Substitutions at a nanobody's interface with a bacterial isomerase

The target is 5-carboxymethyl-2-hydroxymuconate isomerase from Psychrosphaera: MPHCIIEHSENFNKNIDELISSVFTGAAASELFNENDIKTRTLSYANYQVGKTKSPFIHIAAKILSGRTDEQKAKLSGSILLQMKKLDLGDYILTIEVIDIHRESHAGN

The starting binder is a nanobody (VHH): EVQLVESGGGLVQAGGSLRLSCVASGIDISKMWLAWYRQPPGNERDWVATIIYSFKLYADSVKGRFTVSRDNAKNTLYLQMNSLEPEDTATYYCWDIKRDIWGQGTLVTVSS

In silico complex, binder last:
Amino acid sequence: MPHCIIEHSENFNKNIDELISSVFTGAAASELFNENDIKTRTLSYANYQVGKTKSPFIHIAAKILSGRTDEQKAKLSGSILLQMKKLDLGDYILTIEVIDIHRESHAGN
Amino acid sequence: EVQLVESGGGLVQAGGSLRLSCVASGIDISKMWLAWYRQPPGNERDWVATIIYSFKLYADSVKGRFTVSRDNAKNTLYLQMNSLEPEDTATYYCWDIKRDIWGQGTLVTVSS
Repeated sequence: MPHCIIEHSENFNKNIDELISSVFTGAAASELFNENDIKTRTLSYANYQVGKTKSPFIHIAAKILSGRTDEQKAKLSGSILLQMKKLDLGDYILTIEVIDIHRESHAGN
Repeated sequence: EVQLVESGGGLVQAGGSLRLSCVASGIDISKMWLAWYRQPPGNERDWVATIIYSFKLYADSVKGRFTVSRDNAKNTLYLQMNSLEPEDTATYYCWDIKRDIWGQGTLVTVSS
């Protein structure tokens, strides 16, 4: 059920496989989910700004059903961060957030 | 200003134990995301252990031998190292994961 969305500057288009693999591995290492339920995908941005610059960036949103504790959410984002830190991607701005999906209105199969 | 200062390193015989300390200043350690790394002589830094709230992770090479913990009253992170091996010889660093702040390191030498 978790959706991991990797938004990144287009300079990382050559790194997609390792981004997907690292984020999946990090989310799985949190031990919060069945691995088969982790959905990981990317969005590439050619047009963006970071402050007054065009610094490379990666922003990861992990969308999960509500009801997890702050500690569980920190385990998730921390596990993803540790995997991302293993990659040698040069200088860039990395951010990770955990977003609650409203459980009572969630629908799917 | 946030600072981390490691201590507790030294020379120990194989099979021995050491407890490393990392004292934080300028911030409350209870909410920090903290890690231990080590740099063996002539090698790159390797991840050892992470603590986030009560959640603890360990590198495979140290599982069962090393324990990470914190004492909020003393604002201190600990690494208890048991059953030390010569391969554990390294400079050990504590790291504030969210702020990207490193301590200056403490040397551990394990003799055979």

The site is mostly a helical face running from target Glu71 to Lys86, with Ser30 and Glu31 alongside. Small Ala74 and Gly78 and hydrophobic Leu81 and Leu82 lie between its charged ends. The binder initially meets it with Trp33 in CDR1, a stretch of CDR2 from Thr50 to Leu57, and Trp95 in CDR3. Numbering is sequential along each chain, not an antibody scheme.

All structures and outcomes here come from a prediction model, with nothing measured in the laboratory. Each mutant is built on and compared with the incumbent, the best design so far.

The first mutant puts leucine in place of Ile97 in CDR3. The predicted effect is positive, and it becomes the incumbent. Isoleucine only grazes target Leu81, whereas leucine packs against it, perhaps because its branch sits farther from the backbone.

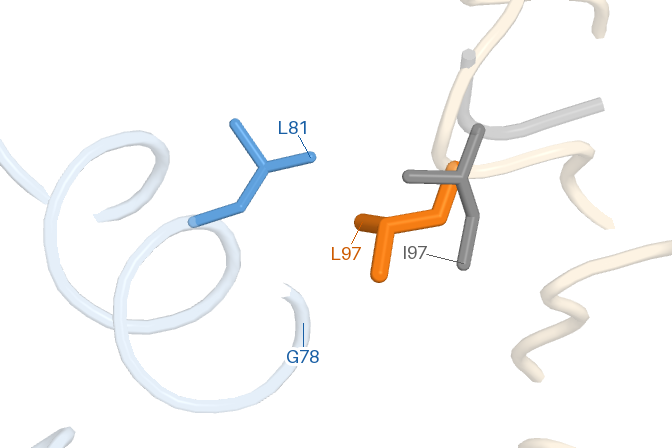
Leucine (orange) replaces Ile97 (gray), with target Gly78 and Leu81 in blue. The close-ups each come from a single predicted structure, whose polar contacts are dashed; the description keeps to bonds found in a majority of the models.

With tyrosine in place of Ile52 in CDR2, the mutant scores far below the incumbent. Isoleucine rests on target Ala74 and Gly78, and the mutant cannot be placed reliably. Such small residues let a partner approach closely, probably leaving little room for a ring.

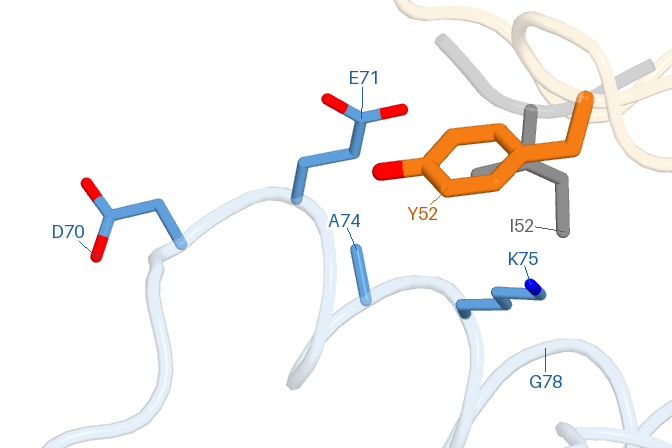
Tyrosine replaces Ile52, near target Glu71, Ala74, Lys75 and Gly78.

Proline in place of Leu97 and arginine in place of Asp100, both in CDR3, make predicted binding much weaker. Leu97 packs against target Leu81 and Asp100 forms a salt bridge with target Lys85, but the mutant has no dependable binding mode. Backbone strain or charge repulsion could be responsible.

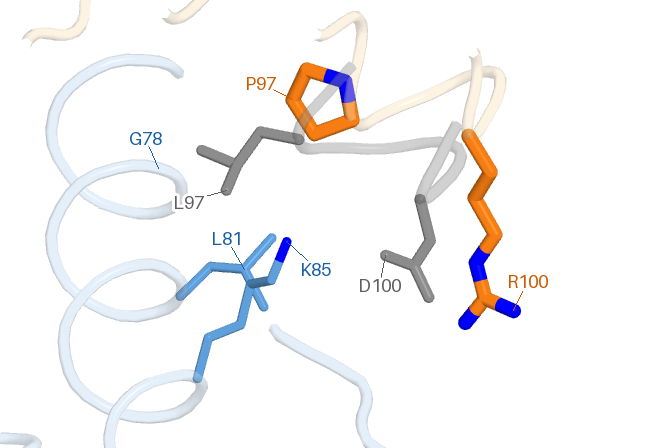
Proline and arginine replace Leu97 and Asp100, with target Gly78, Leu81 and Lys85.

Leucine in place of Phe55 and methionine in place of Leu57, both in CDR2, are computed to be favorable and are carried forward. Phenylalanine meets only target Lys75, while leucine also reaches Ser30 and Glu31. Methionine settles against target Leu82, which Leu57 merely brushed. Elsewhere, binder Ile52 shifts from Ala74 to Lys75, Ser54 trades a backbone hydrogen bond with Glu71 for a hydrogen bond to Lys75, and Leu97 gains Lys85. This comparison cannot divide the credit between the substitutions.

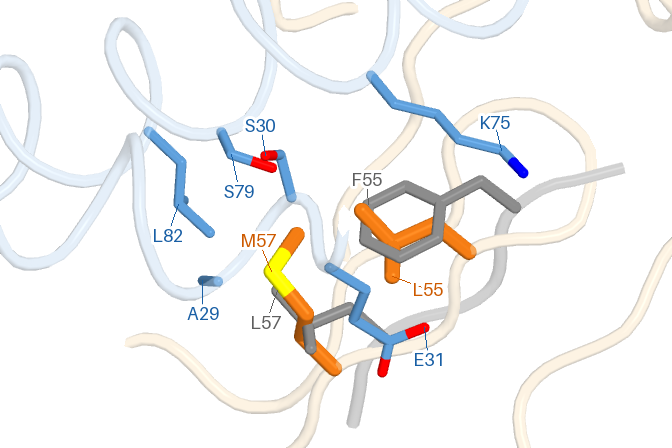
Leucine and methionine replace Phe55 and Leu57, with target Ser30, Glu31, Lys75 and Leu82.

Next come aspartate in place of Trp33 and isoleucine in place of Leu55. This mutant is far less likely to bind, by the model, and its placement is uncertain. Trp33 covers target Ala74, Ser77, Gly78 and Leu81, a largely nonpolar patch that should suit aspartate poorly, although disturbing Leu55's packing may also matter.

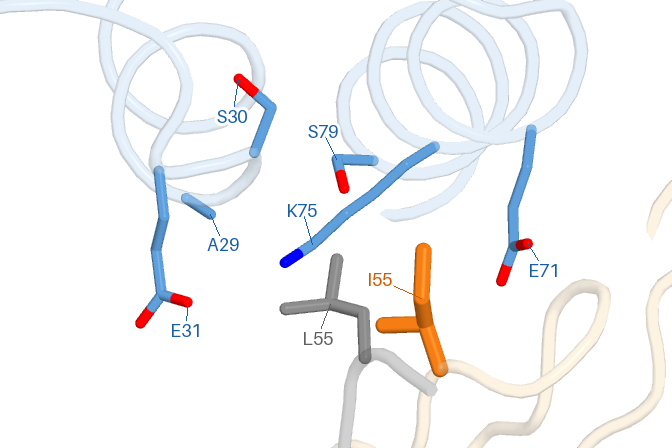
Isoleucine replaces Leu55, near target Ser30, Glu31 and Lys75.

Leucine in place of Trp95 in CDR3 has a negative predicted effect. The indole lies against target Lys85, whereas leucine finds no lasting contact, presumably lacking the reach. A regained salt bridge from binder Asp100 to that lysine does not make up the difference.

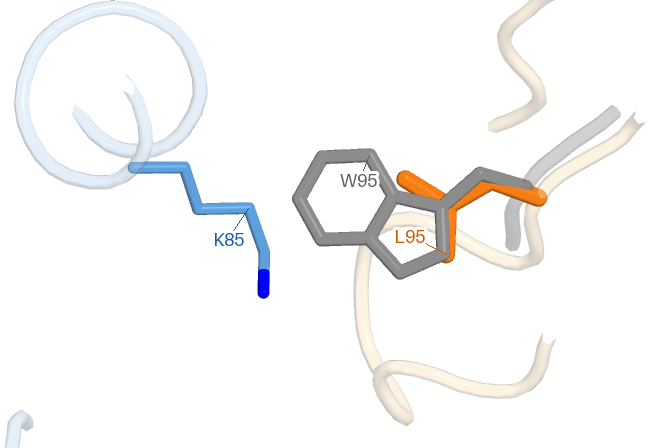
Leucine replaces Trp95, with target Lys85.

Predicted binding is much weaker with isoleucine in place of Ser54 in CDR2. Serine hydrogen-bonds to target Glu71 and Lys75, and the mutant yields no trustworthy complex. A branched hydrocarbon seems ill suited to these charged neighbors.

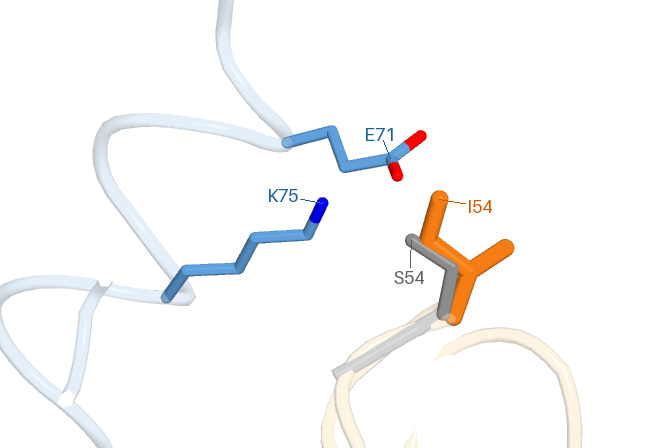
Isoleucine replaces Ser54, overlaid on the incumbent's pose with target Glu71 and Lys75.

Valine in place of Leu97 scores far below the incumbent. Leucine now spans target Leu81, Leu82 and Lys85, while valine, apparently too short, hardly reaches Leu81. Among other shifts, the binder's framework residue Trp47 loses target Lys86, and its Leu55 loses target Glu31.

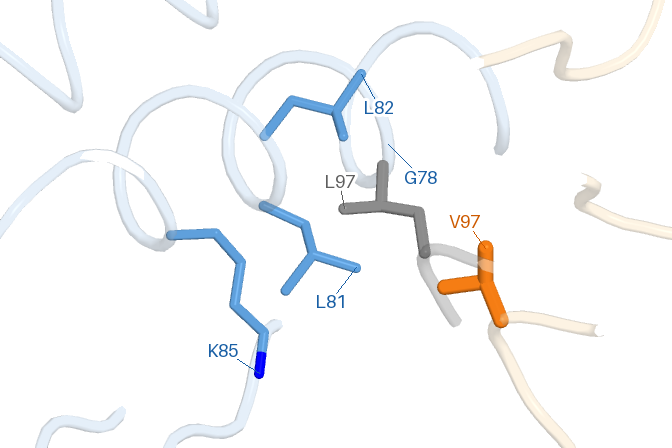
Valine replaces Leu97, with target Gly78, Leu81, Leu82 and Lys85.

With leucine in place of Asp100, the predicted effect is strongly negative. Aspartate only skims target Lys85 in the incumbent, yet the mutant cannot be docked with confidence. The contacts do not explain so large a loss.

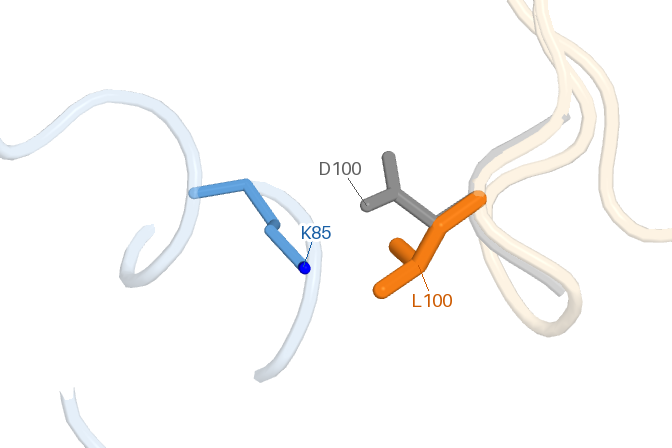
Leucine replaces Asp100, overlaid on the incumbent's pose with target Lys85.

Tyrosine in place of Ser54 is computed to be highly unfavorable. Serine's hydrogen bonds to target Glu71 and Lys75 vanish, and tyrosine finds no stable partner. Binder Leu55 picks up Glu71 and Met57 picks up Lys75, suggesting that the loop sits differently to accommodate the ring.

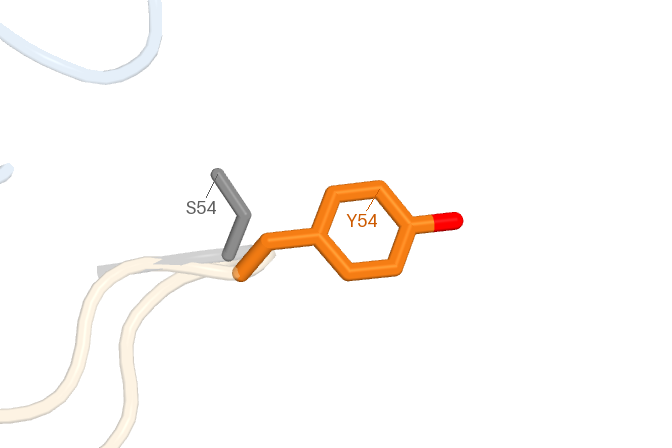
Tyrosine replaces Ser54, with the incumbent overlaid on the mutant's pose and no target residue near enough to draw.

Methionine in place of Leu97 makes predicted binding weaker. It keeps target Leu81 and Leu82 but exchanges Lys85 for Gly78, while binder Trp33 loses Leu81 and Trp47 loses Lys86. The flexible chain may seat the binder less well than leucine does.

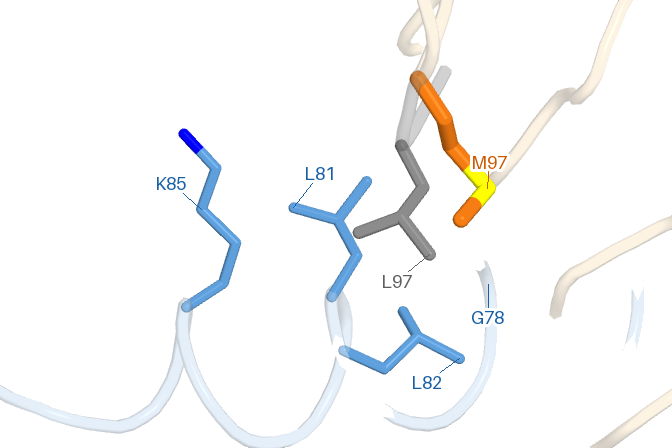
Methionine replaces Leu97, with target Gly78, Leu81, Leu82 and Lys85.

The mutant with alanine in place of Ser54 scores below the incumbent. Removing the hydroxyl removes the hydrogen bonds to target Glu71 and Lys75, and no persistent contact replaces them. The penalty is milder than for isoleucine or tyrosine, suggesting that both size and polarity matter.

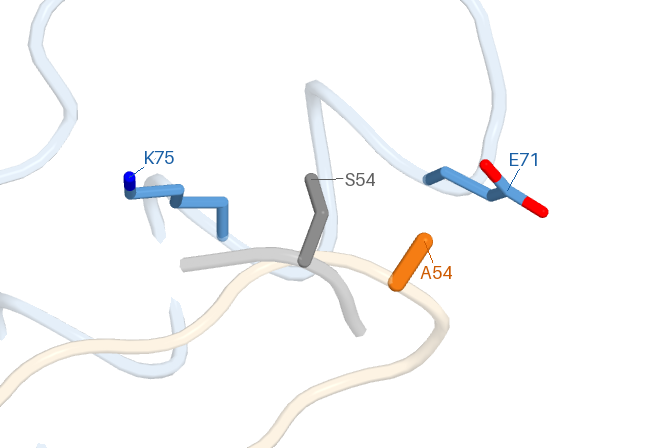
Alanine replaces Ser54, with target Glu71 and Lys75.

Proline in place of Leu97, this time alone, leaves the design far less likely to bind, by the model. Leucine's packing on target Leu81, Leu82 and Lys85 gives way to an unresolved interface. Proline's short ring probably sacrifices reach while constraining CDR3.

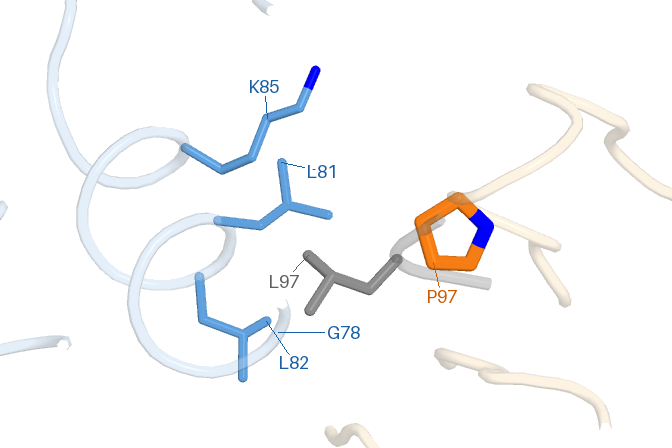
Proline replaces Leu97, with target Gly78, Leu81, Leu82 and Lys85.

Lysine in place of Tyr53 and glutamate in place of Ser54 together have a strongly negative predicted effect. Tyr53 lies on target Glu71 and Ala74, beside serine's hydrogen bonds, and the mutant has no reliable placement. Lost aromatic packing or a longer side chain at 54 could be at fault.

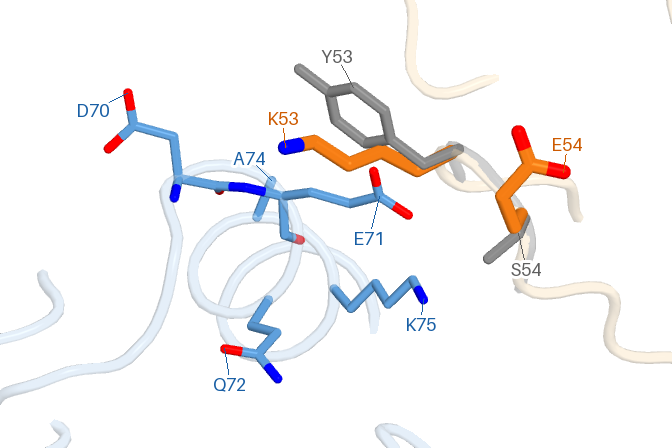
Lysine and glutamate replace Tyr53 and Ser54, overlaid on the incumbent's pose with target Glu71, Ala74 and Lys75.

Phenylalanine in place of Leu97 scores about level with the incumbent, so leucine stays. The ring keeps target Leu81 and Leu82, adds Gly78, and swaps packing on Lys85 for a backbone hydrogen bond. Binder Met57 loses Leu82, so gains and losses may cancel.

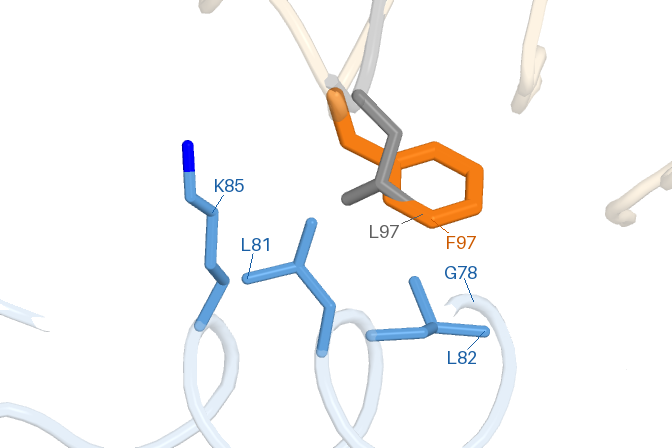
Phenylalanine replaces Leu97, with target Gly78, Leu81, Leu82 and Lys85.

With aspartate in place of Ser54, predicted binding is stronger, and this mutant becomes the incumbent. Hydrogen bonds to target Glu71 and Lys75 give way to a salt bridge with Lys75. A short carboxylate apparently pairs well with the lysine despite the nearby glutamate.

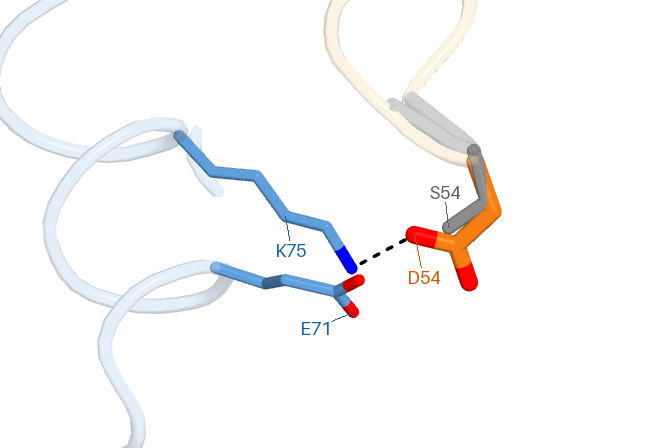
Aspartate replaces Ser54, with target Glu71 and Lys75.

Phenylalanine in place of Leu55, a return to the starting residue, is computed to be unfavorable. It keeps target Lys75 but loses Ser30 and Glu31. The binder's Asp54 salt bridge and Met57 packing also disappear. Leucine therefore contributes in its own right here, perhaps by fitting without displacing its neighbors.

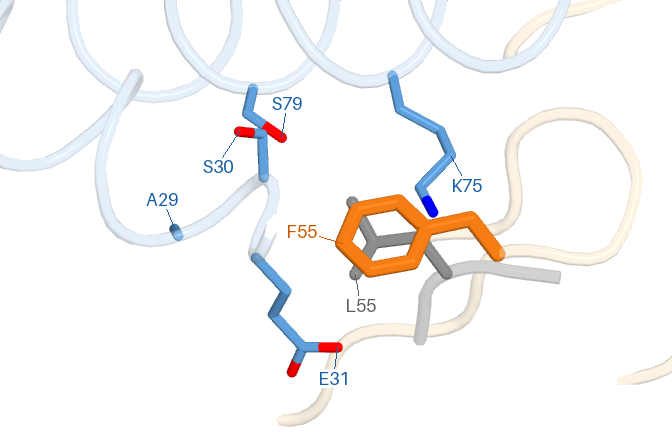
Phenylalanine replaces Leu55, near target Ser30, Glu31 and Lys75.

Serine in place of Leu55 scores far below the incumbent. It still touches target Lys75 and adds hydrogen bonds to Glu71, but gives up Ser30 and Glu31, while binder Asp54 loses its salt bridge. New hydrogen bonds seem a poor exchange for those interactions.

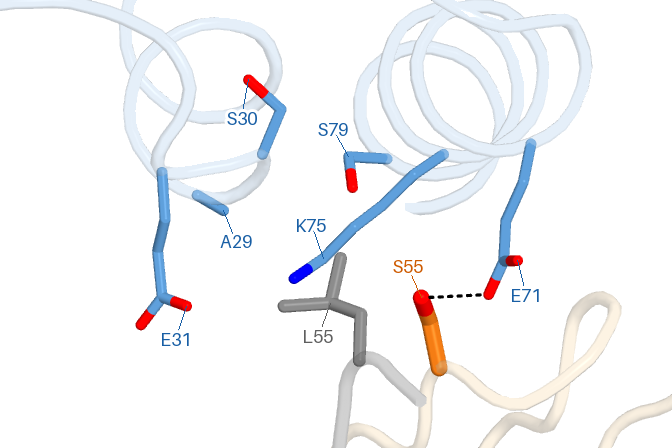
Serine replaces Leu55, near target Ser30, Glu31, Glu71 and Lys75.

Leucine in place of Ile52 with phenylalanine in place of Asp100 makes predicted binding much weaker. Ile52 packs against target Lys75 and Gly78, Asp100 lightly touches target Lys85, and the mutant's position is uncertain. Replacing Asp100 alone was already costly, so leucine at 52 cannot be judged separately.

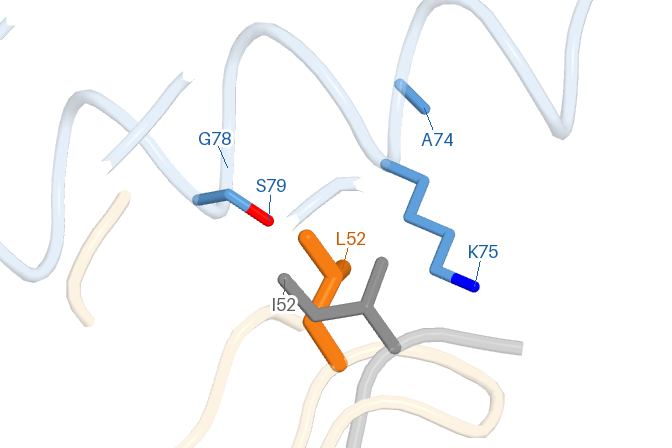
Leucine replaces Ile52, near target Ala74, Lys75, Gly78 and Ser79.

The best design carries Asp54, Leu55, Met57 and Leu97. It scores far above the start, and its interface is predicted with confidence.

Its sequence is: EVQLVESGGGLVQAGGSLRLSCVASGIDISKMWLAWYRQPPGNERDWVATIIYDLKMYADSVKGRFTVSRDNAKNTLYLQMNSLEPEDTATYYCWDLKRDIWGQGTLVTVSS

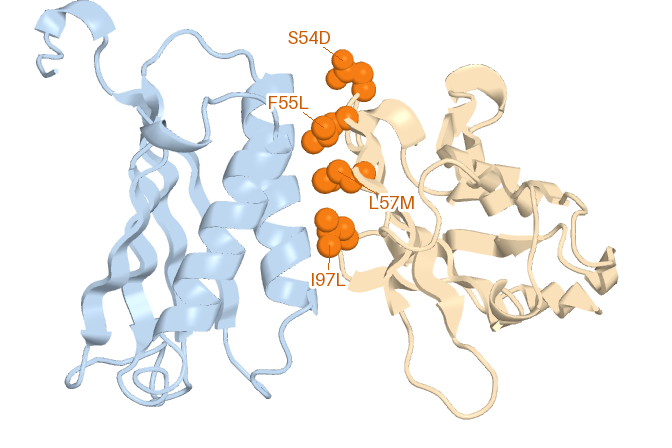
The final complex has the target in pale blue, the binder in pale orange and the substituted side chains as orange spheres.

The predictions favor a binder that covers the middle of the helix with nonpolar side chains. Binder Trp33, Ile52 and Tyr53 lie around target Ala74 and Gly78, while Trp47, Thr50 and Met57 meet target Leu82, though of these only Ile52 is varied alone. Position 97 favors a hydrophobic residue long enough to reach target Leu81 and Leu82, either leucine or phenylalanine. Near target Lys75, the preferred residues are aspartate at 54, ahead of serine, and leucine at 55. Near target Lys85, the predictions favor keeping Trp95 and Asp100, despite the aspartate's slight contact.

They disfavor tyrosine at 52, bulky or nonpolar residues at 54, phenylalanine or serine at 55, and leucine at 95 or 100. At 97, valine and proline are the choices most worth avoiding, with isoleucine and methionine carrying smaller predicted penalties.